Researcher: A phenylalanine flanked by an arginine and a tyrosine marks this site on a Gammaproteobacteria HTH merR-type domain-containing protein.

The target is: MRVKDLAKMLKVSAETVRFYTRKGYLSPTKSPANGYKEYSPKDQARMRFILSARALGFTVNDIGEILAVADKQNAPCPVVRMLIEQRLMETEAQFKATEELRNRMRTAVREWSGLPDEEPTGHMICHLIENFTKKHHRRRTQ

The starting 72-residue minibinder is: NNEGMSPEEILLSVAEDVSEQVPYGRIVLREAEEIMAMMRAEAEAARRSPEARRELRETAREVKGFLRDLAQ

Backbone model:
Amino acid sequence: MRVKDLAKMLKVSAETVRFYTRKGYLSPTKSPANGYKEYSPKDQARMRFILSARALGFTVNDIGEILAVADKQNAPCPVVRMLIEQRLMETEAQFKATEELRNRMRTAVREWSGLPDEEPTGHMICHLIENFTKKHHRRRTQ
Amino acid sequence: NNEGMSPEEILLSVAEDVSEQVPYGRIVLREAEEIMAMMRAEAEAARRSPEARRELRETAREVKGFLRDLAQ
């Protein structure tokens, strides 16, 4: 099947299929008659695997490591477990940072909703922000 | 879309698309860095031959399509 047919079947762009082909994760044969790349049932199964792994948060390079182990006819399960644990640690750290930001924003919205507008002075630009920083300074340490 | 762009302009255009995906969690920062390392290597090769320059343009188009699919 050609690149557009595979892309349509898997609901991705042709560029995405070509991207993984360039990475060497798919191995289409090139038709001598017209030069078009032909993707096999094996390439289709690999592409389905790639998309499933992406949905779990594996990176493109992680997928390359997994496929390399499997292509050597070794069980990829140990490397898969190690990689998902690393990706989970990274995701949890990113979530914690975002959660802390969201909580500060919620506090600011709540506290500012009842405050009057004030114009800048010679030493104050915005009282909302400057007073928030003073009031909550200790919460930002650690 | 990347017609007539220098290798440096192509890199900036890809970097811009990559940076748009990180805040939404569609790629993590380490993967963004890995994509940009690949693009920089191809841009360096593009200085040495017309064939490598054509490869850079194709790779950039493919990377941008991949990133677009992540955004839906």
């Amino acid at each position: 099947m050609r690149v557009k047919d595979l892309a349509k079947m898997l609901k991705v762009s042709a560029e995405t299929v070509r991207f993984y082909t360039r990475k060497g994760y798919l191995s289409p044969t090139k038709s001598p008659a017209n030069g078009y790349k032909e993707y096999s049932p094996k390439d289709q199964a690999r592409m389905r695997f790639i998309l499933s792994a992406r949905a779990l948060g594996f990176t493109v390079n992680d997928i390359g490591e997994i496929l390399a182990v499997a292509d050597k006819q070794n069980a990829p399960c140990p490397v898969v477990r190690m990689l998902i644990e690393q990706r989970l640690m990274e995701t949890e750290a990113q979530f914690k940072a975002t959660e802390e930001l969201r909580n500060r924003m919620r506090t600011a919205v709540r506290e500012w909703s009842g405050l009057p507008d004030e114009e800048p002075t010679g030493h104050m630009i915005c009282h909302l922000i400057e007073n928030f920083t003073k009031k909550h300074h200790r919460r930002r340490t650690q | 879309n990347n017609e007539g762009m220098s290798p440096e302009e192509i890199l900036l255009s890809v970097a811009e698309d990559v940076s748009e995906q990180v805040p939404y969690g569609r790629i993590v920062l380490r993967e963004a860095e890995e994509i940009m390392a690949m693009m920089r290597a191809e841009a360096e090769a593009a200085r040495r031959s017309p064939e490598a320059r054509r490869e850079l343009r194709e790779t950039a188009r493919e990377v941008k399509g991949f990133l677009r699919d992540l955004a839906q």

Modeller: All structures and outcomes here are computed, with no experimental backing.

Researcher: Binder Gly65, in helix 3, grazes target Ser13, Glu15 and Thr16. Does Gly65Ala improve binding?

Modeller: No, it is a predicted regression. The candidate has no reliable pose, and those faint contacts don't explain why.

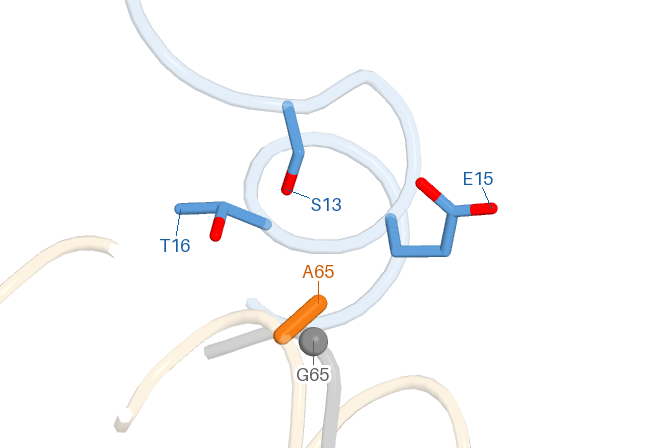
Gly65Ala near target Ser13, Glu15 and Thr16, with the old residue gray, the new orange and the target blue. Each close-up shows one of several predicted models, with close polar atoms joined by dashes; the description keeps to bonds found in a majority of the models.

Researcher: Binder Phe66 rests against target Phe19, Arg54 and Val60. Would dropping Phe66Thr mean missing a better binder?

Modeller: No, predicted binding declines sharply. No dependable pose emerges; threonine is probably too small and polar for this largely hydrophobic patch.

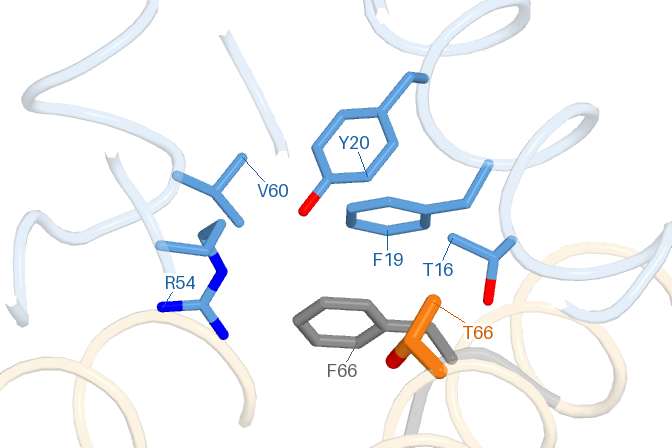
Phe66Thr with target Phe19, Arg54 and Val60.

Researcher: Binder Asp69 lies against target Val12 and hydrogen-bonds to Ser13 and Thr16. Would Asp69Ser strengthen binding?

Modeller: No, it is expected to weaken greatly, leaving the pose uncertain. Serine likely cannot reproduce the carboxylate's hydrogen bonds.

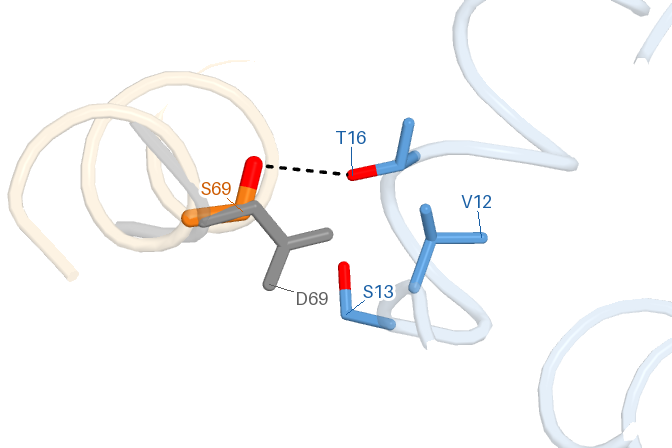
Asp69Ser with target Val12, Ser13 and Thr16.

Researcher: Binder Arg30, in helix 2, pairs with target Glu90 near Arg87, while binder Phe66 covers the hydrophobic patch. Is Arg30Asp with Phe66Gln an improvement?

Modeller: No, a large predicted regression, without a convincing pose. Repulsion from target Glu90 or lost hydrophobic packing could each be responsible.

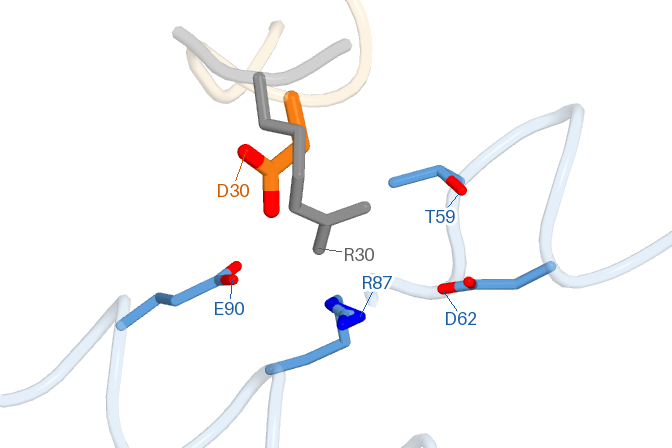
Arg30Asp, overlaid on the earlier pose, with target Arg87 and Glu90.

Researcher: Binder Glu62 contacts target Arg18 and Phe19 and forms a salt bridge with Arg22. Would skipping Glu62Lys cost me a better binder?

Modeller: No, modelled binding falls steeply. The placement is unresolved, but those arginines plausibly repel lysine.

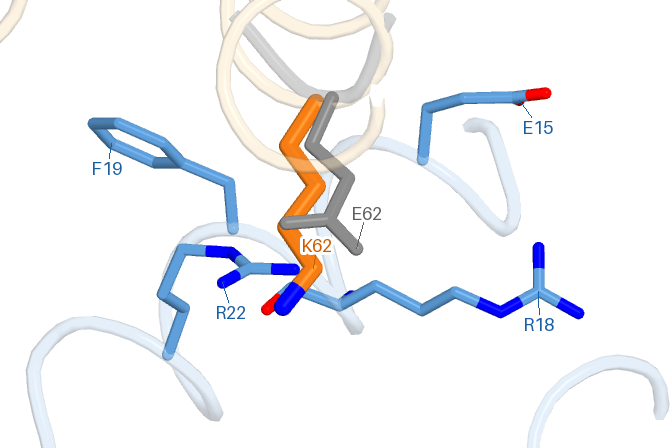
Glu62Lys, overlaid on the earlier pose, with target Arg18, Phe19 and Arg22.

Researcher: Binder Glu34 hydrogen-bonds to target Asn61. With Glu34Trp, would binding get stronger?

Modeller: No, it is predicted to weaken. Tryptophan lies against target Phe19 and Lys23 instead, which apparently doesn't repay the lost hydrogen bond.

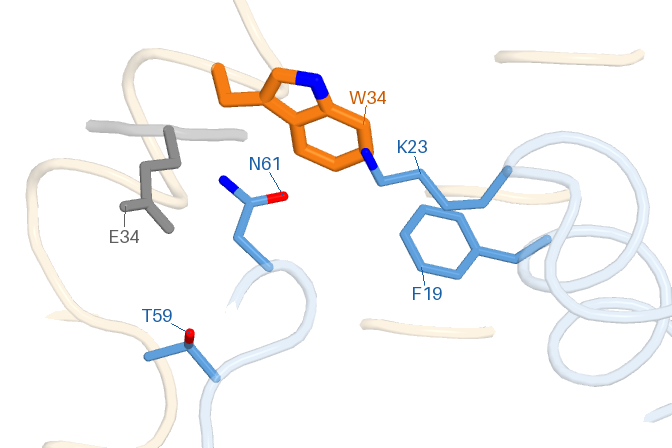
Glu34Trp with target Phe19, Lys23 and Asn61.

Researcher: Binder Glu31 pairs with target Arg54 and hydrogen-bonds to Val60's backbone; binder Val63 touches target Phe19. Does Glu31Ser with Val63Ser improve things?

Modeller: No, the computed regression is large, with no trustworthy pose. The serines probably sacrifice both charge pairing and nonpolar contact, though their effects can't be separated.

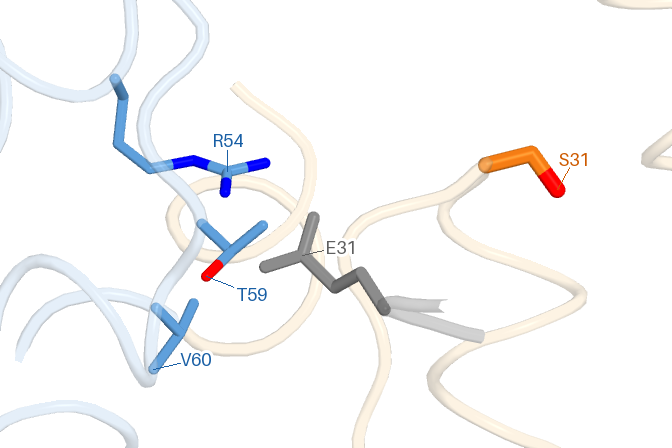
Glu31Ser, overlaid on the earlier pose, with target Arg54, Thr59 and Val60.

Researcher: Binder Val28, in a loop, brushes target Thr59, Glu90 and Gln94. Would dropping Val28Pro mean missing a better binder?

Modeller: Yes, keep it; predicted binding is far better. Proline settles against target Thr59 and Arg87, perhaps because its ring restricts the loop to a suitable shape. This candidate replaces the start as the best design so far.

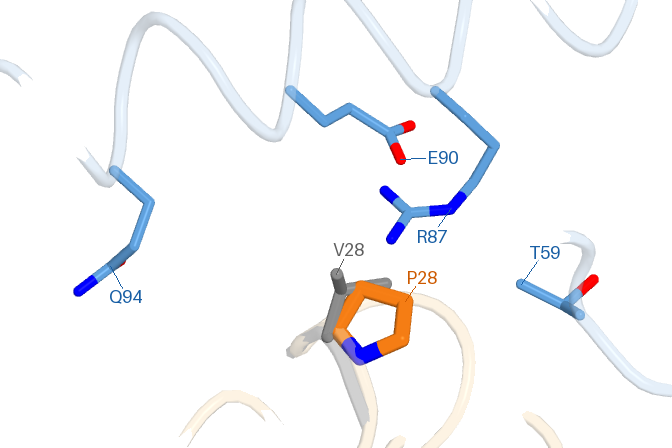
Val28Pro with target Thr59, Arg87, Glu90 and Gln94.

Researcher: Binder Gly65 skims target Glu15 and Thr16, and binder Phe66 meets target Phe19, Arg54 and Val60. Would adding Gly65Ala and Phe66Met strengthen binding?

Modeller: Yes, it is predicted to get stronger. Ala65 contacts target Glu15, and its backbone hydrogen-bonds to Thr16; Met66 lies against target Phe19 and Tyr20. The backbones of binder Val22 and Pro23 also gain hydrogen bonds to target Gln94. Alanine alone was unfavorable, so flexible methionine may accommodate it, but Pro28 is now present too, and neither mutation can take sole credit. Both join the best design so far.

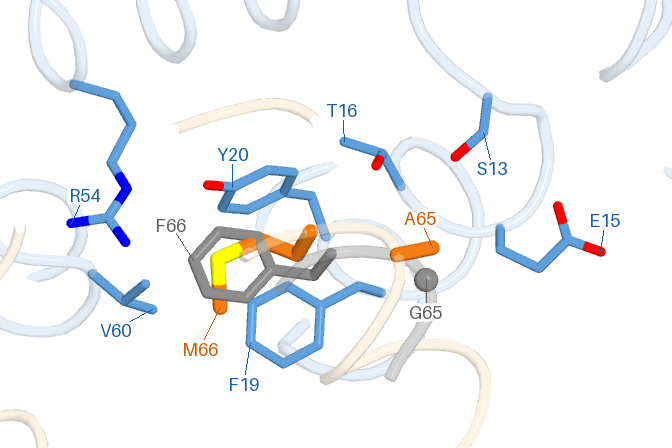
Phe66Met and Gly65Ala with target Glu15, Thr16, Phe19 and Tyr20.

Researcher: Binder Pro23 has that bond to target Gln94, and binder Ile27 grazes target Arg54. Is Pro23Ala with Ile27Gln an improvement?

Modeller: No, a predicted regression. Gln27 hydrogen-bonds to target Arg54, but Ala23 makes no lasting contact, and binder Val22 and Pro28 lose their hold. The new bond seemingly cannot offset a disturbed loop.

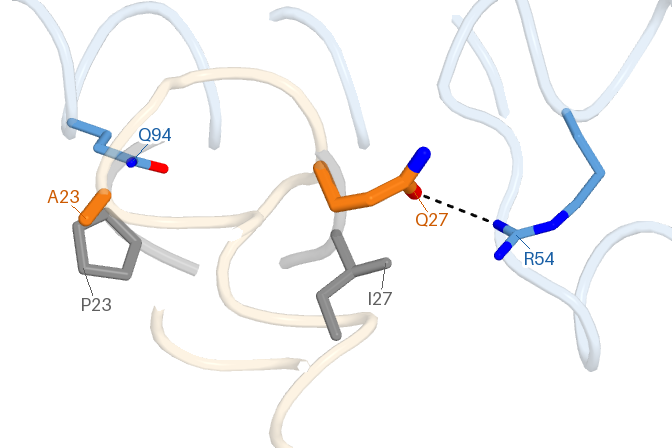
Ile27Gln and Pro23Ala with target Arg54 and Gln94.

Researcher: Binder Pro28 sits against target Thr59 and Arg87. Would omitting Pro28Thr overlook a better binder?

Modeller: No, computed binding declines sharply. Threonine only skims target Glu90, Thr91 and Gln94, and binder Arg30 loses a salt bridge it has in the best design so far, to target Asp62. A looser loop may misplace its neighbors.

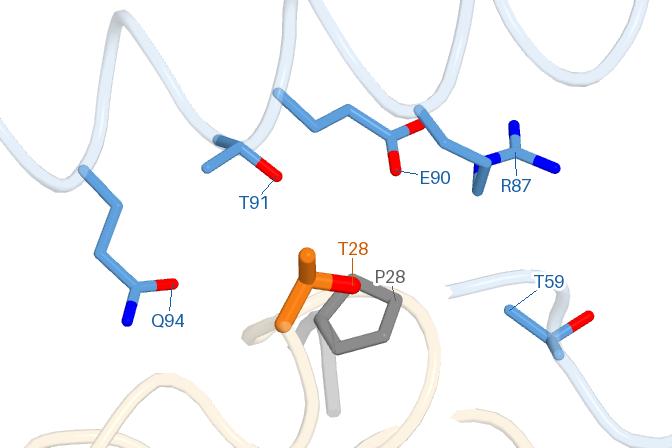
Pro28Thr with target Thr59, Arg87, Glu90 and Gln94.

Researcher: Would Pro28Val, returning that same proline to valine, strengthen binding?

Modeller: No, it is expected to weaken greatly. Valine makes only glancing contacts, while binder Pro23 and Arg30 lose their bonds to target Gln94 and Asp62, respectively. This suggests proline's ring matters more than nonpolar character alone.

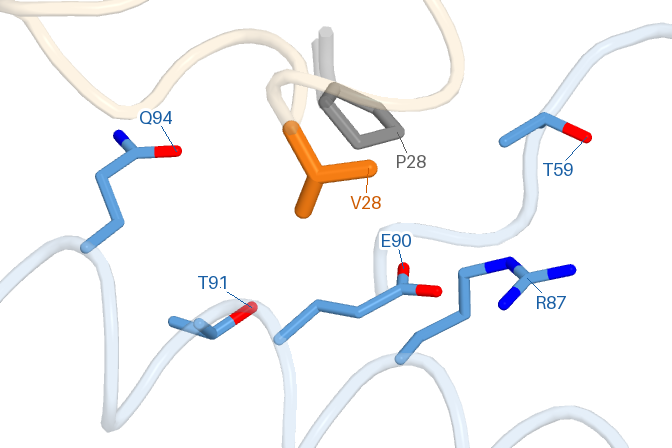
Pro28Val with target Thr59, Arg87, Glu90 and Gln94.

Researcher: Binder Met66 touches target Phe19 and Tyr20, and binder Leu70 leans on target Arg54. Does Met66Ser with Leu70Glu improve binding?

Modeller: No, it is a large predicted regression. Glu70 forms a salt bridge with target Arg54, but Ser66 scarcely reaches target Thr16 and Tyr20, and binder Pro28 loses its packing. Lost nonpolar contact probably outweighs the new charge pair, though neither mutation is isolated.

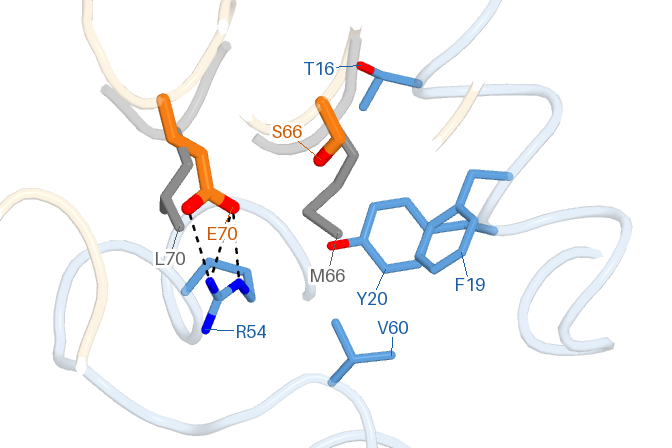
Met66Ser and Leu70Glu with target Phe19, Tyr20 and Arg54.

Researcher: Binder Arg30 bridges target Asp62 and Glu90; binder Arg48 has no consistent target contact. Would dropping Arg30Gln with Arg48Gln mean missing a better binder?

Modeller: No, modelled binding falls steeply. Gln30 merely brushes target Arg87 and Glu90, and Gln48 remains unengaged. The lost salt bridges are the likelier cause.

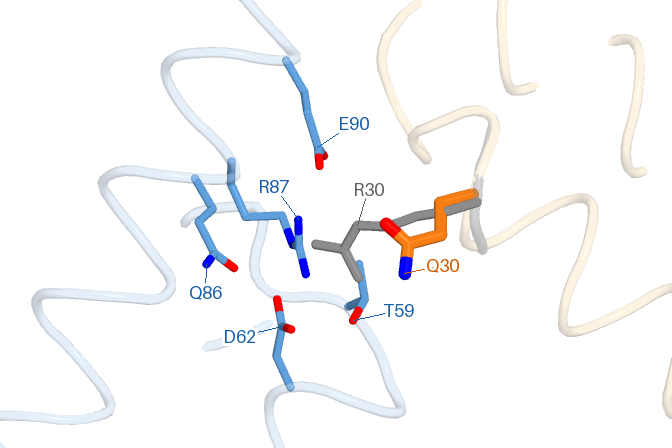
Arg30Gln with target Asp62, Arg87 and Glu90.

Researcher: If Arg30Ile alone replaced that bridging arginine, would binding get stronger?

Modeller: No, it is predicted to be much weaker. Isoleucine only grazes target Thr59, Arg87 and Glu90, and binder Pro23 and Pro28 lose contacts too. The acidic pair seems to need a long, positive side chain, despite target Arg87 nearby.

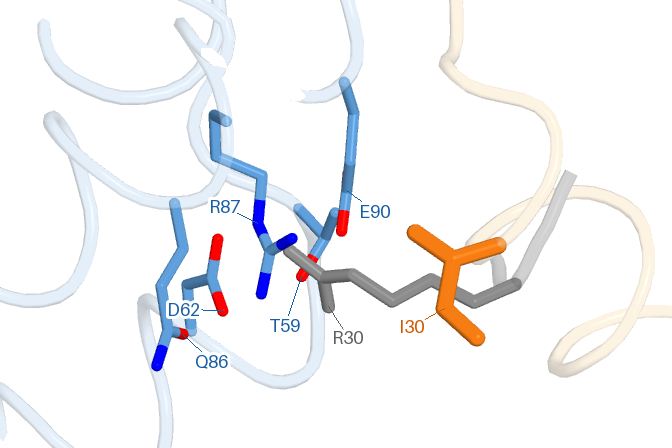
Arg30Ile with target Thr59, Asp62, Arg87 and Glu90.

Researcher: Binder Glu62 pairs with target Arg22, and binder Asp69 hydrogen-bonds to target Ser13 and Thr16. Is Glu62Gln with Asp69Ala an improvement?

Modeller: No, a large computed regression. Gln62 still rests on target Arg18 and Phe19 but lacks the salt bridge, and Ala69 hardly reaches target Thr16. Either missing carboxylate could account for it.

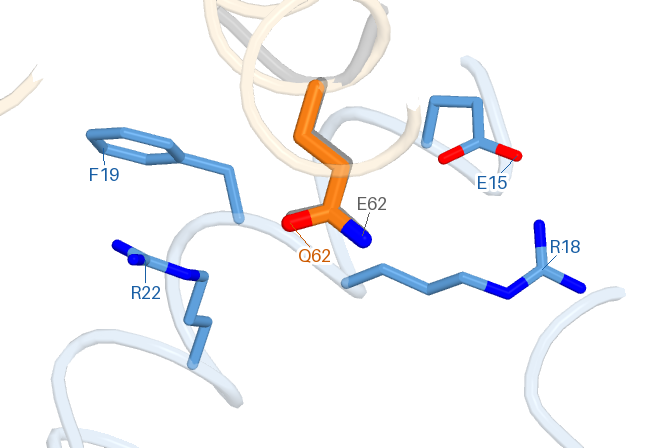
Glu62Gln with target Arg18, Phe19 and Arg22.

Researcher: Which design comes out best overall?

Modeller: The one carrying Val28Pro, Gly65Ala and Phe66Met. It has a confidently modelled interface and is predicted to bind far better than the start.

Its sequence is: NNEGMSPEEILLSVAEDVSEQVPYGRIPLREAEEIMAMMRAEAEAARRSPEARRELRETAREVKAMLRDLAQ

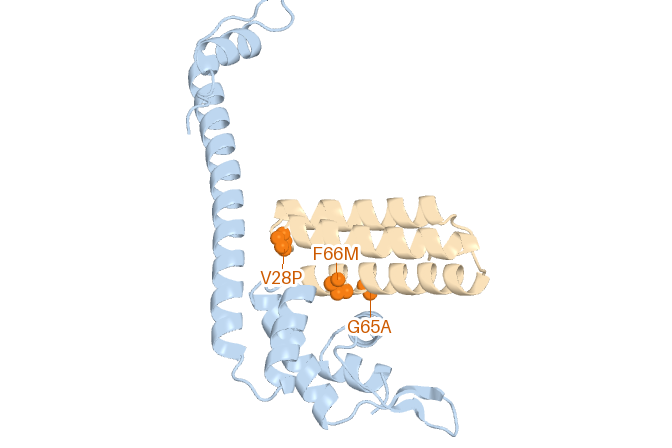
The final complex, with the target pale blue, the binder pale orange and the side chains changed from the start as orange spheres.

Researcher: What does this target want from a binder?

Modeller: The predictions favor proline at binder position 28, against target Thr59 and Arg87, and arginine at 30, bridging target Asp62 and Glu90. Helix 2 also offers Glu31 to target Arg54 and Glu34 to target Asn61.

On helix 3, they favor a sizeable hydrophobic side chain at 66 against target Phe19, best seen as methionine together with Ala65, with binder Val63 and Leu70 packing nearby. Acids flank it: binder Glu62 for target Arg22, and binder Asp69 for target Ser13 and Thr16.

They disfavor reversing or removing those charges, putting tryptophan at 34 or polar residues at 66, and replacing Pro28. Candidates that gain a polar contact with target Arg54 while losing the loop's packing are still predicted to bind worse.